The target is a ribbon-helix-helix domain protein from Capnocytophaga, the antitoxin component of a toxin-antitoxin system; the sequence used here may cover only one domain. The site is mostly helical, with aromatic and aliphatic side chains, a few basic ones and a run of acidic residues.

Target sequence: MLLEEEFEKALSLKEEPKSSLLMIDLVLLARSENISDKEIKATLRHLFVKYYEEGNNNNGESRDKADKIADLLDAIEYDRV

The binder is an antibody Fv, starting from these heavy and light chains: VH: EVQLLESGGDLIQPGGSLRLSCAASGVDIDDYGMSWVRQAPGKGLEWVSIILLGDQTYYADSVKGRFTISRDNSKNTLYLQMHSLRAEDTAVYYCARVRPYYAMDVWGKGTTVTVSS VL: DIVMTQSPSFLSASVGDRVTITCRASQGIRKYLAWYQQKPGKAPKLLIQAISRLQSGVPSRFSGSGSGTEFTLTISSLQPEDFATYYCQQGSSSHWTFGQGTKVEIK

Computed backbone of the complex, before any changes:
């Protein structure tokens, strides 16, 4: 429901590592609210494509967001988060 | 275990049409991007097409306008519709599952398309 | 299109040798760089994604490094089963490209 909006808020923060740490905290929060890893990853994959596409047409900021999402998806899939 | 199995490769004359299928098991393909890659005899790998989440598609220039990538999520199957086939389309065609950073982590065994008179 | 150039195109080495294959991109590709191994008559197999992230089940003698436009695949101690062709691939642009391949033969 609100998970996509929360990830987008975290991605809009320009300050690192704060933005990346908040993304991790949102994954942990979503799990605590019984949102499945399948749903968390599906949301992140859709956001990845959005920002990757914007990066093709706009600027490096959207590609930076896509890269953060890709790193988080890898961390989830390899059980590092 | 995730598995991909291509089919539909054939011997066909120039100008002909074929549809390749890639049946997936152990994974739901609507959760991932999916790609087609081809390899002509004795040659390297050539990317053909990708379908992303949200069904955005991209094509190599060599096939754009002639090939259409699609999927049917109810059948868990990826397709490559090929029209106006040329001799240079002769290759083994692989389907692959796409990861973030756009690597292809699962590949099918390939299906062979031969275009000759 | 981003041109991916591998070097060398062909190499012959002995079991136990350290082998390095390089891949140069015509422009920056961030971390959208993968390495594949392909044996004759088989589909490619993903070895490394995101420059240096080793896939599950891939032996630790394989490693990747690099940044920007220059990347390397290293096999620290070549084994007989490493006889194959190796490809780099970029996924940074909307048109993906592979390097031309590096064929590794074992003496």
């Amino acid at each position: 429901m609100l998970l996509e909006e929360e990830f987008e808020k975290a991605l809009s923060l320009k300050e690192e590592p704060k933005s990346s740490l908040l993304m991790i905290d949102l994954v942990l929060l979503a799990r605590s609210e019984n949102i499945s890893d399948k749903e968390i990853k599906a949301t992140l994959r859709h956001l990845f494509v959005k920002y990757y596409e914007e990066g093709n047409n706009n600027n490096g900021e959207s590609r930076d967001k896509a890269d953060k999402i890709a790193d988080l998806l890898d961390a989830i899939e390899y059980d590092r988060v | 275990e995730v598995q991909l199995l291509e089919s539909g490769g054939d011997l066909i004359q120039p100008g002909g049409s074929l549809r390749l299928s890639c049946a997936a098991s152990g994974v739901d393909i609507d959760d991932y991007g999916m790609s087609w890659v081809r390899q002509a005899p004795g040659k390297g790998l050539e990317w053909v097409s990708i379908i992303l989440l949200g069904d955005q598609t991209y094509y190599a220039d060599s096939v754009k306008g002639r090939f259409t990538i699609s999927r049917d999520n109810s059948k868990n199957t990826l397709y490559l519709q090929m029209h106006s086939l040329r001799a240079e389309d002769t290759a083994v065609y692989y389907c692959a599952r796409v990861r973030p950073y756009y690597a292809m982590d699962v590949w099918g065994k390939g299906t062979t398309v031969t275009v000759s008179s | 299109d981003i041109v991916m150039t591998q070097s060398p195109s062909f190499l012959s080495a002995s079991v136990g040798d350290r082998v390095t294959i390089t891949c140069r991109a015509s422009q920056g590709i961030r971390k959208y760089l993968a390495w594949y191994q392909q044996k004759p008559g088989k589909a490619p197999k993903l070895l490394i994604q995101a420059i240096s992230r080793l896939q599950s089940g891939v032996p630790s003698r394989f490693s990747g490094s690099g940044s920007g436009t220059e990347f390397t695949l290293t096999i620290s101690s070549l084994q007989p089963e490493d006889f194959a062709t190796y490809y780099c691939q970029q996924g940074s642009s909307s048109h993906w490209t592979f390097g031309q391949g590096t064929k590794v033969e074992i003496k």

Residues are numbered sequentially along each chain, and binder residues are marked heavy or light. All structures and outcomes are computed rather than measured, and reflect how a structure prediction model rates each interface. Each variant is built on and compared with the reference, the best design so far.

## Variant 1: light R30H

Light R30, in CDR-L1, lies against target R63 and forms salt bridges with target D64 and D67. With histidine in its place, predicted affinity is far lower. The model can no longer place the antibody reliably. Histidine is shorter and mostly uncharged, so it probably cannot replace arginine's pairing with the aspartates.

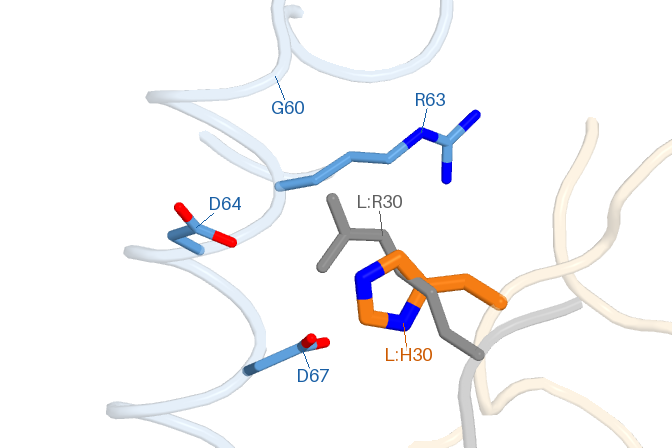
Light R30H near target R63, D64 and D67, with the old side chain in gray, the new one in orange and target residues in blue. Here and below, any dashes link polar atoms that lie close in one sampled model; the text goes by what most predictions agree on, which may be fewer bonds.

## Variant 2: light S93D

Light S93, in CDR-L3, hydrogen bonds to target Y52 through its backbone. Aspartate is predicted to be tolerated, with no gain, and the reference stays. The bond persists, as one might expect of a contact that does not use the side chain.

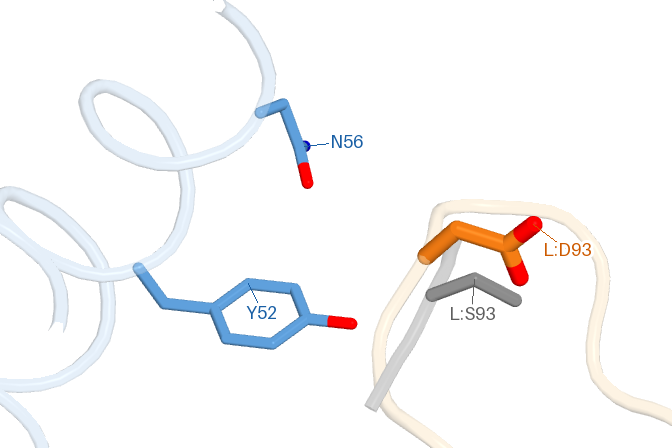
Light S93D beside target Y52 and N56.

## Variant 3: light R30Y

Tyrosine now replaces the arginine that bridges target D64 and D67. The change is predicted to diminish binding sharply, and the docking again becomes uncertain. Two different rings have failed here, which suggests that the aspartates need positive charge and reach more than bulk.

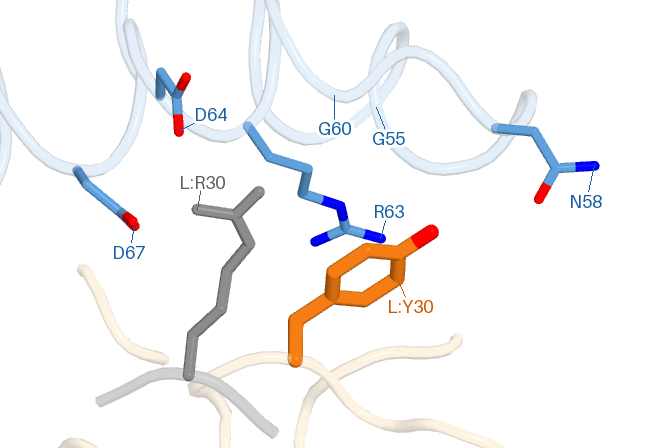
Light R30Y with target G60, R63, D64 and D67.

## Variant 4: light Y32L

Light Y32, in CDR-L1, rests against target F48, Y52 and R63 and hydrogen bonds to target D67. Leucine is computed to be highly unfavorable, and no dependable binding geometry emerges. It has neither the broad ring nor the polar tip, and both probably help seat this loop.

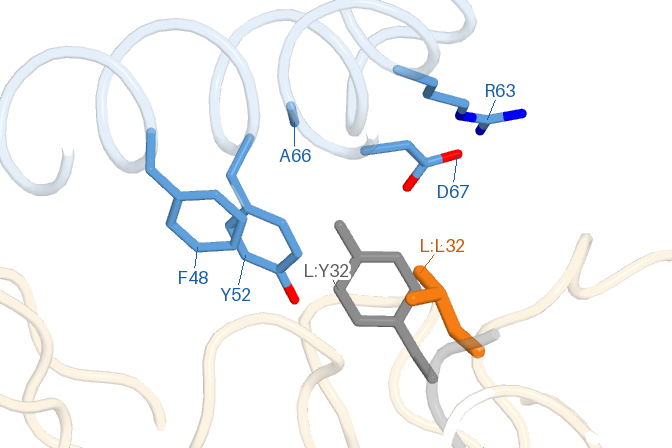
Light Y32L among target F48, Y52, R63 and D67.

## Variant 5: heavy Y101P

Heavy Y101, in CDR-H3, covers target D67, A70 and D71, with hydrogen bonds to the D67 backbone and to D71. Proline leaves predicted affinity about the same and is not kept.

The proline touches only target A70. Heavy P100 trades target A70 for F48, and light K31 and R53 settle against target D67 and D74, respectively. Meanwhile heavy R99 loses its salt bridge to target E77, and light Q49 its hydrogen bond to target D74. The new packing may offset the losses.

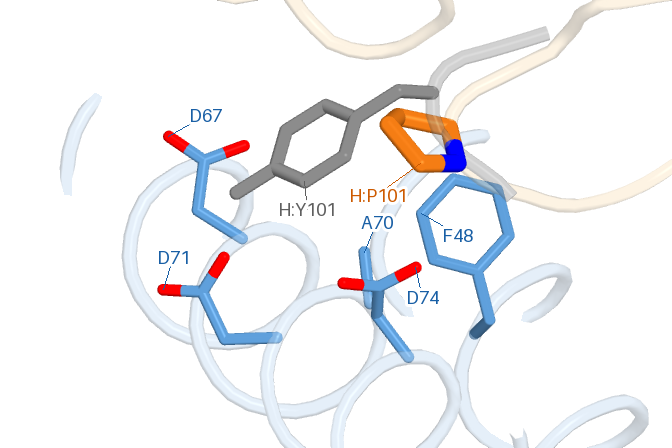
Heavy Y101P near target D67, A70 and D71.

## Variant 6: heavy Y101F

This change removes only the hydroxyl from the tyrosine over target D67, A70 and D71. The modelled interaction is essentially unchanged, so tyrosine stays. Phenylalanine covers the same residues without the hydrogen bonds, and heavy Y32 also loses its bond to target R45. As with proline, the result suggests that the hydroxyl contributes little in this pose.

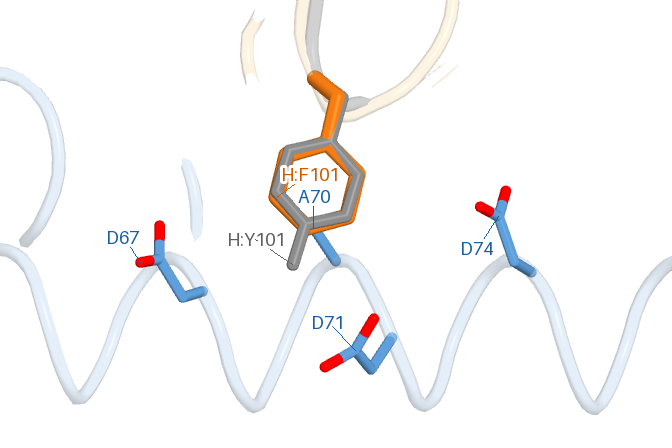
Heavy Y101F over target D67, A70 and D71.

## Variant 7: heavy Y32A

Heavy Y32, in CDR-H1, leans on target R45 and hydrogen bonds to it. Trimming it to alanine is computed to be neutral, and the reference stands. Alanine makes no lasting contact, and heavy Y58 no longer rests on target E53. Those interactions appear dispensable in this arrangement.

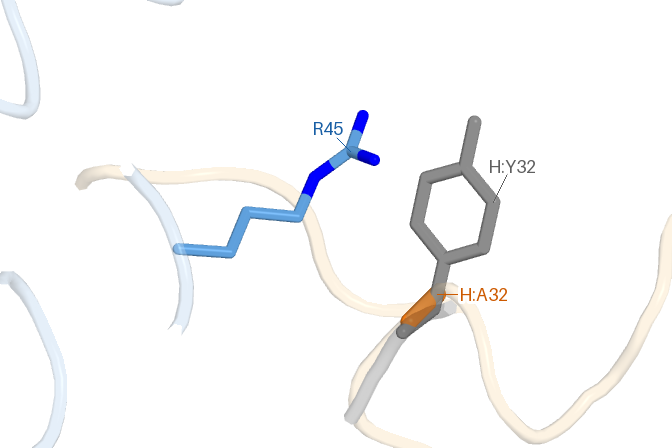
Heavy Y32A next to target R45.

## Variant 8: light S94T

Light S94, in CDR-L3, only grazes target Y52 and N56. Threonine is predicted to boost binding, and this variant becomes the reference. It touches the same residues just as lightly, while heavy P100 gains contact with target F48. The local contacts do not explain the gain, though a small adjustment of the loops might.

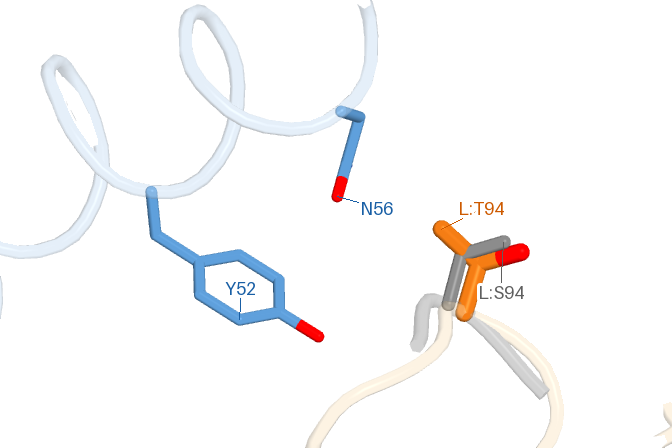
Light S94T beside target Y52 and N56.

## Variant 9: heavy D30E/D31N/P100S

In CDR-H1, heavy D30 has no consistent partner and heavy D31 brushes target K38 and R45. In CDR-H3, heavy P100 sits against target F48, A70 and L73. With all three changes, the modelled interaction gets much stronger, giving a new reference.

The antibody shifts on the target. Heavy E30 lies along target R45 and forms a salt bridge with it, heavy N31 hydrogen bonds to target R45 and E77, and heavy S100 hydrogen bonds to target D71. Heavy Y32 moves from target R45 to D74. Heavy L52 leaves target V49, and heavy D28 comes close to the like-charged target E77.

Glutamate's extra reach, a neutral amide beside an acid and a hydroxyl in place of proline are all plausible contributors, but none is tested alone.

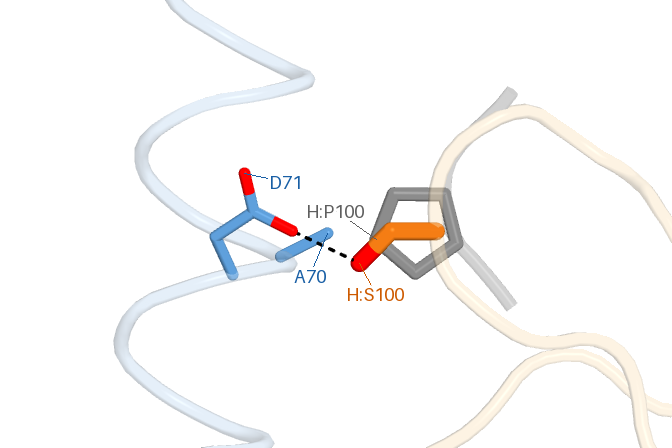
Heavy P100S near target A70 and D71, with the old binder laid onto the new pose.

## Variant 10: light T94S

In the shifted pose, light T94 rests against target Y52. Returning to serine makes no appreciable difference to predicted affinity, and threonine is retained. Serine only skims target Y52 and N56. The earlier advantage of threonine therefore seems to depend on the pose or the surrounding sequence.

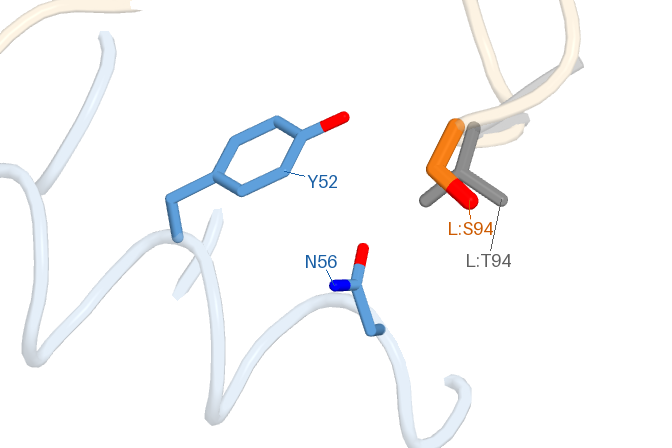
Light T94S with target Y52 and N56.

## Variant 11: heavy Q56F

Heavy Q56, in CDR-H2, contacts target V49. Phenylalanine here is predicted to be severely damaging. Yet the ring touches target V49 and E53, and heavy Y102 and the light G91 backbone gain hydrogen bonds to target R63. The contacts do not account for the loss; the rigid ring may simply fit poorly.

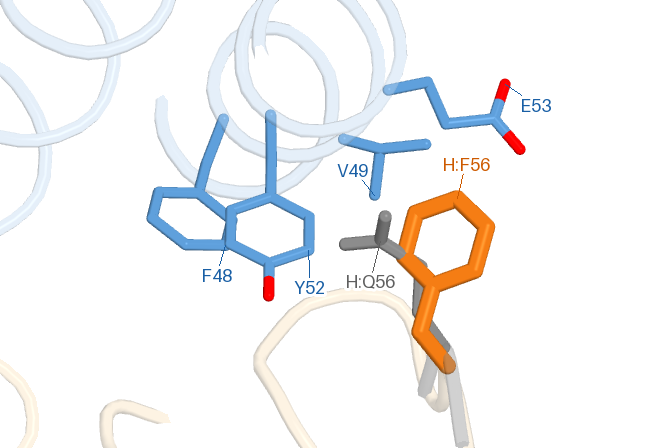
Heavy Q56F near target F48, V49, Y52 and E53.

## Variant 12: heavy Q56L

The same glutamine on target V49 becomes leucine. This is computed to be favorable and is carried forward as the reference. Leucine nestles against target V49, Y52 and E53, adding the Y52 contact that phenylalanine lacks. The patch appears to suit a hydrophobic side chain of moderate size.

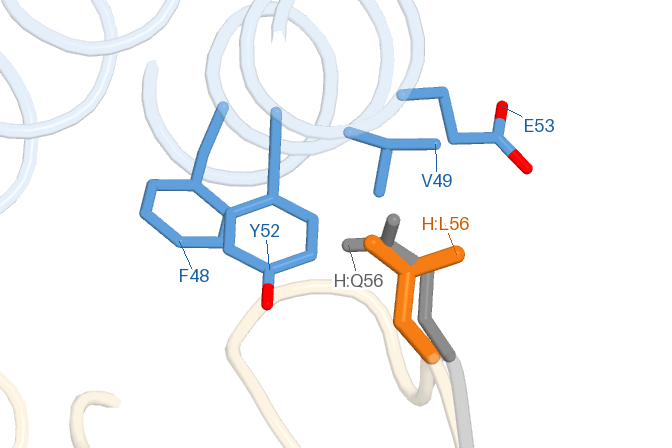
Heavy Q56L near target F48, V49, Y52 and E53.

## Variant 13: light R30H

Histidine is tried again, now that light R30 forms a salt bridge only with target D64. The modelled interaction gets much weaker. Histidine holds no stable contact with the target, so the charge pairing seems important in both poses.

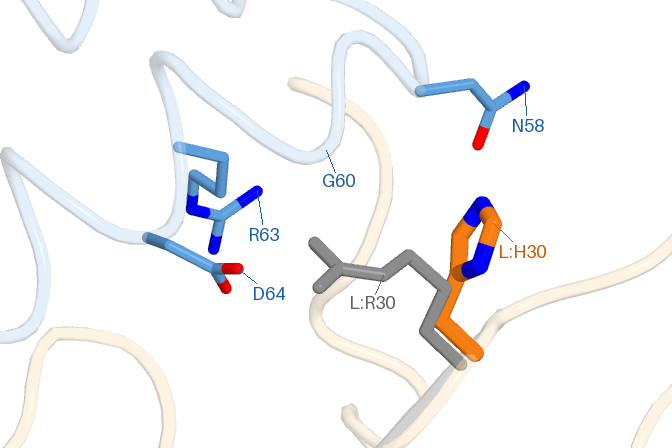
Light R30H near target R63 and D64.

## Variant 14: heavy Y101G/Y102W and light Y32F

Heavy Y101 covers target D67 and D71 and hydrogen bonds to D71. Heavy Y102 lies against target Y52 and R63, light Y32 lies against target R63 and D67, and both hydrogen bond to D67. Replacing the three together is computed to be strongly unfavorable.

Heavy G101 just reaches target A70, and heavy W102 hardly meets target R63. Light F32 keeps its packing, but all three tyrosines' hydrogen bonds are gone, as is the salt bridge from light K31 to target D64. Heavy R99 gains packing with target D74 and Y78, and the light G91 backbone bonds to target R63, apparently without compensating. The loss cannot be assigned to any one change.

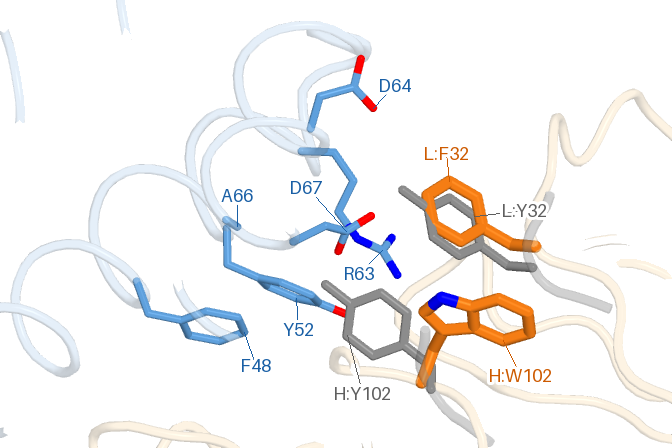
Light Y32F and heavy Y102W around target Y52, R63 and D67.

## Variant 15: light Y32H

Light Y32 presses against target R63 and D67 and hydrogen bonds to D67. With histidine, predicted affinity is lower, and the reference holds. The hydrogen bond survives but the packing does not, and heavy Y102 also loses its packing against target R63. A polar group alone seems insufficient without the larger ring.

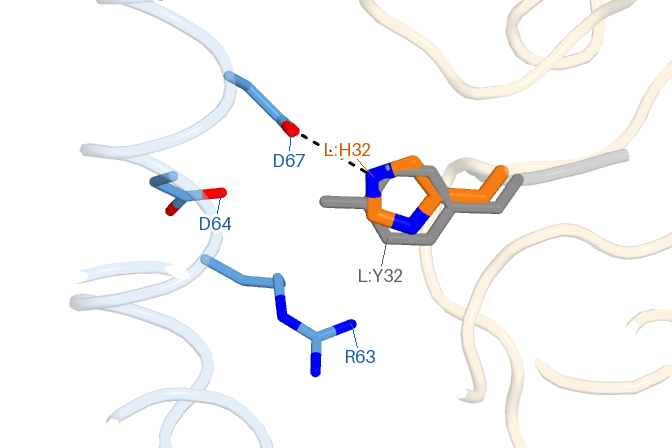
Light Y32H beside target R63, D64 and D67.

## The resulting design

The best design is variant 12, which carries heavy D30E/D31N/Q56L/P100S and light S94T. Its interface is modelled with confidence, and its predicted affinity is far higher than at the start.

Final sequences: VH: EVQLLESGGDLIQPGGSLRLSCAASGVDIENYGMSWVRQAPGKGLEWVSIILLGDLTYYADSVKGRFTISRDNSKNTLYLQMHSLRAEDTAVYYCARVRSYYAMDVWGKGTTVTVSS VL: DIVMTQSPSFLSASVGDRVTITCRASQGIRKYLAWYQQKPGKAPKLLIQAISRLQSGVPSRFSGSGSGTEFTLTISSLQPEDFATYYCQQGSSTHWTFGQGTKVEIK

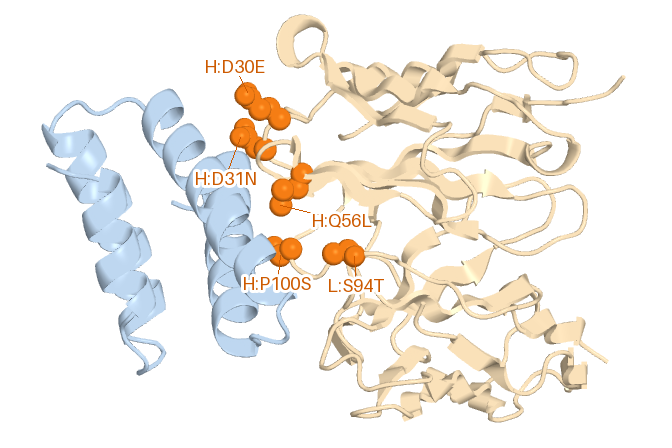
The final complex, with the target in pale blue, the binder in pale orange and side chains that differ from the start as orange spheres.

## What this target wants

The predictions favor positive charge facing target D64 and D67, supplied by light R30 and K31, with arginine clearly preferred to histidine or tyrosine at light 30. They also favor tyrosine at light 32, which offers both a broad ring and a hydrogen bond to target D67, as heavy Y102 does beside it.

The hydrophobic patch around target F48, V49 and Y52 is covered by heavy L52, L53 and L56, and leucine is the best residue tried at heavy 56. Along target R45, D71 and E77, the predictions favor the polar set of heavy E30, N31 and S100, taken together. Heavy R99 pairs with target D74.

Light 93 and 94 allow some latitude. So do heavy 32 and 101 in the starting pose, though neither is changed alone after the shift. The predictions argue against removing the charge at light 30, shrinking the ring at light 32, placing phenylalanine at heavy 56, or replacing the tyrosines around target D67 all at once.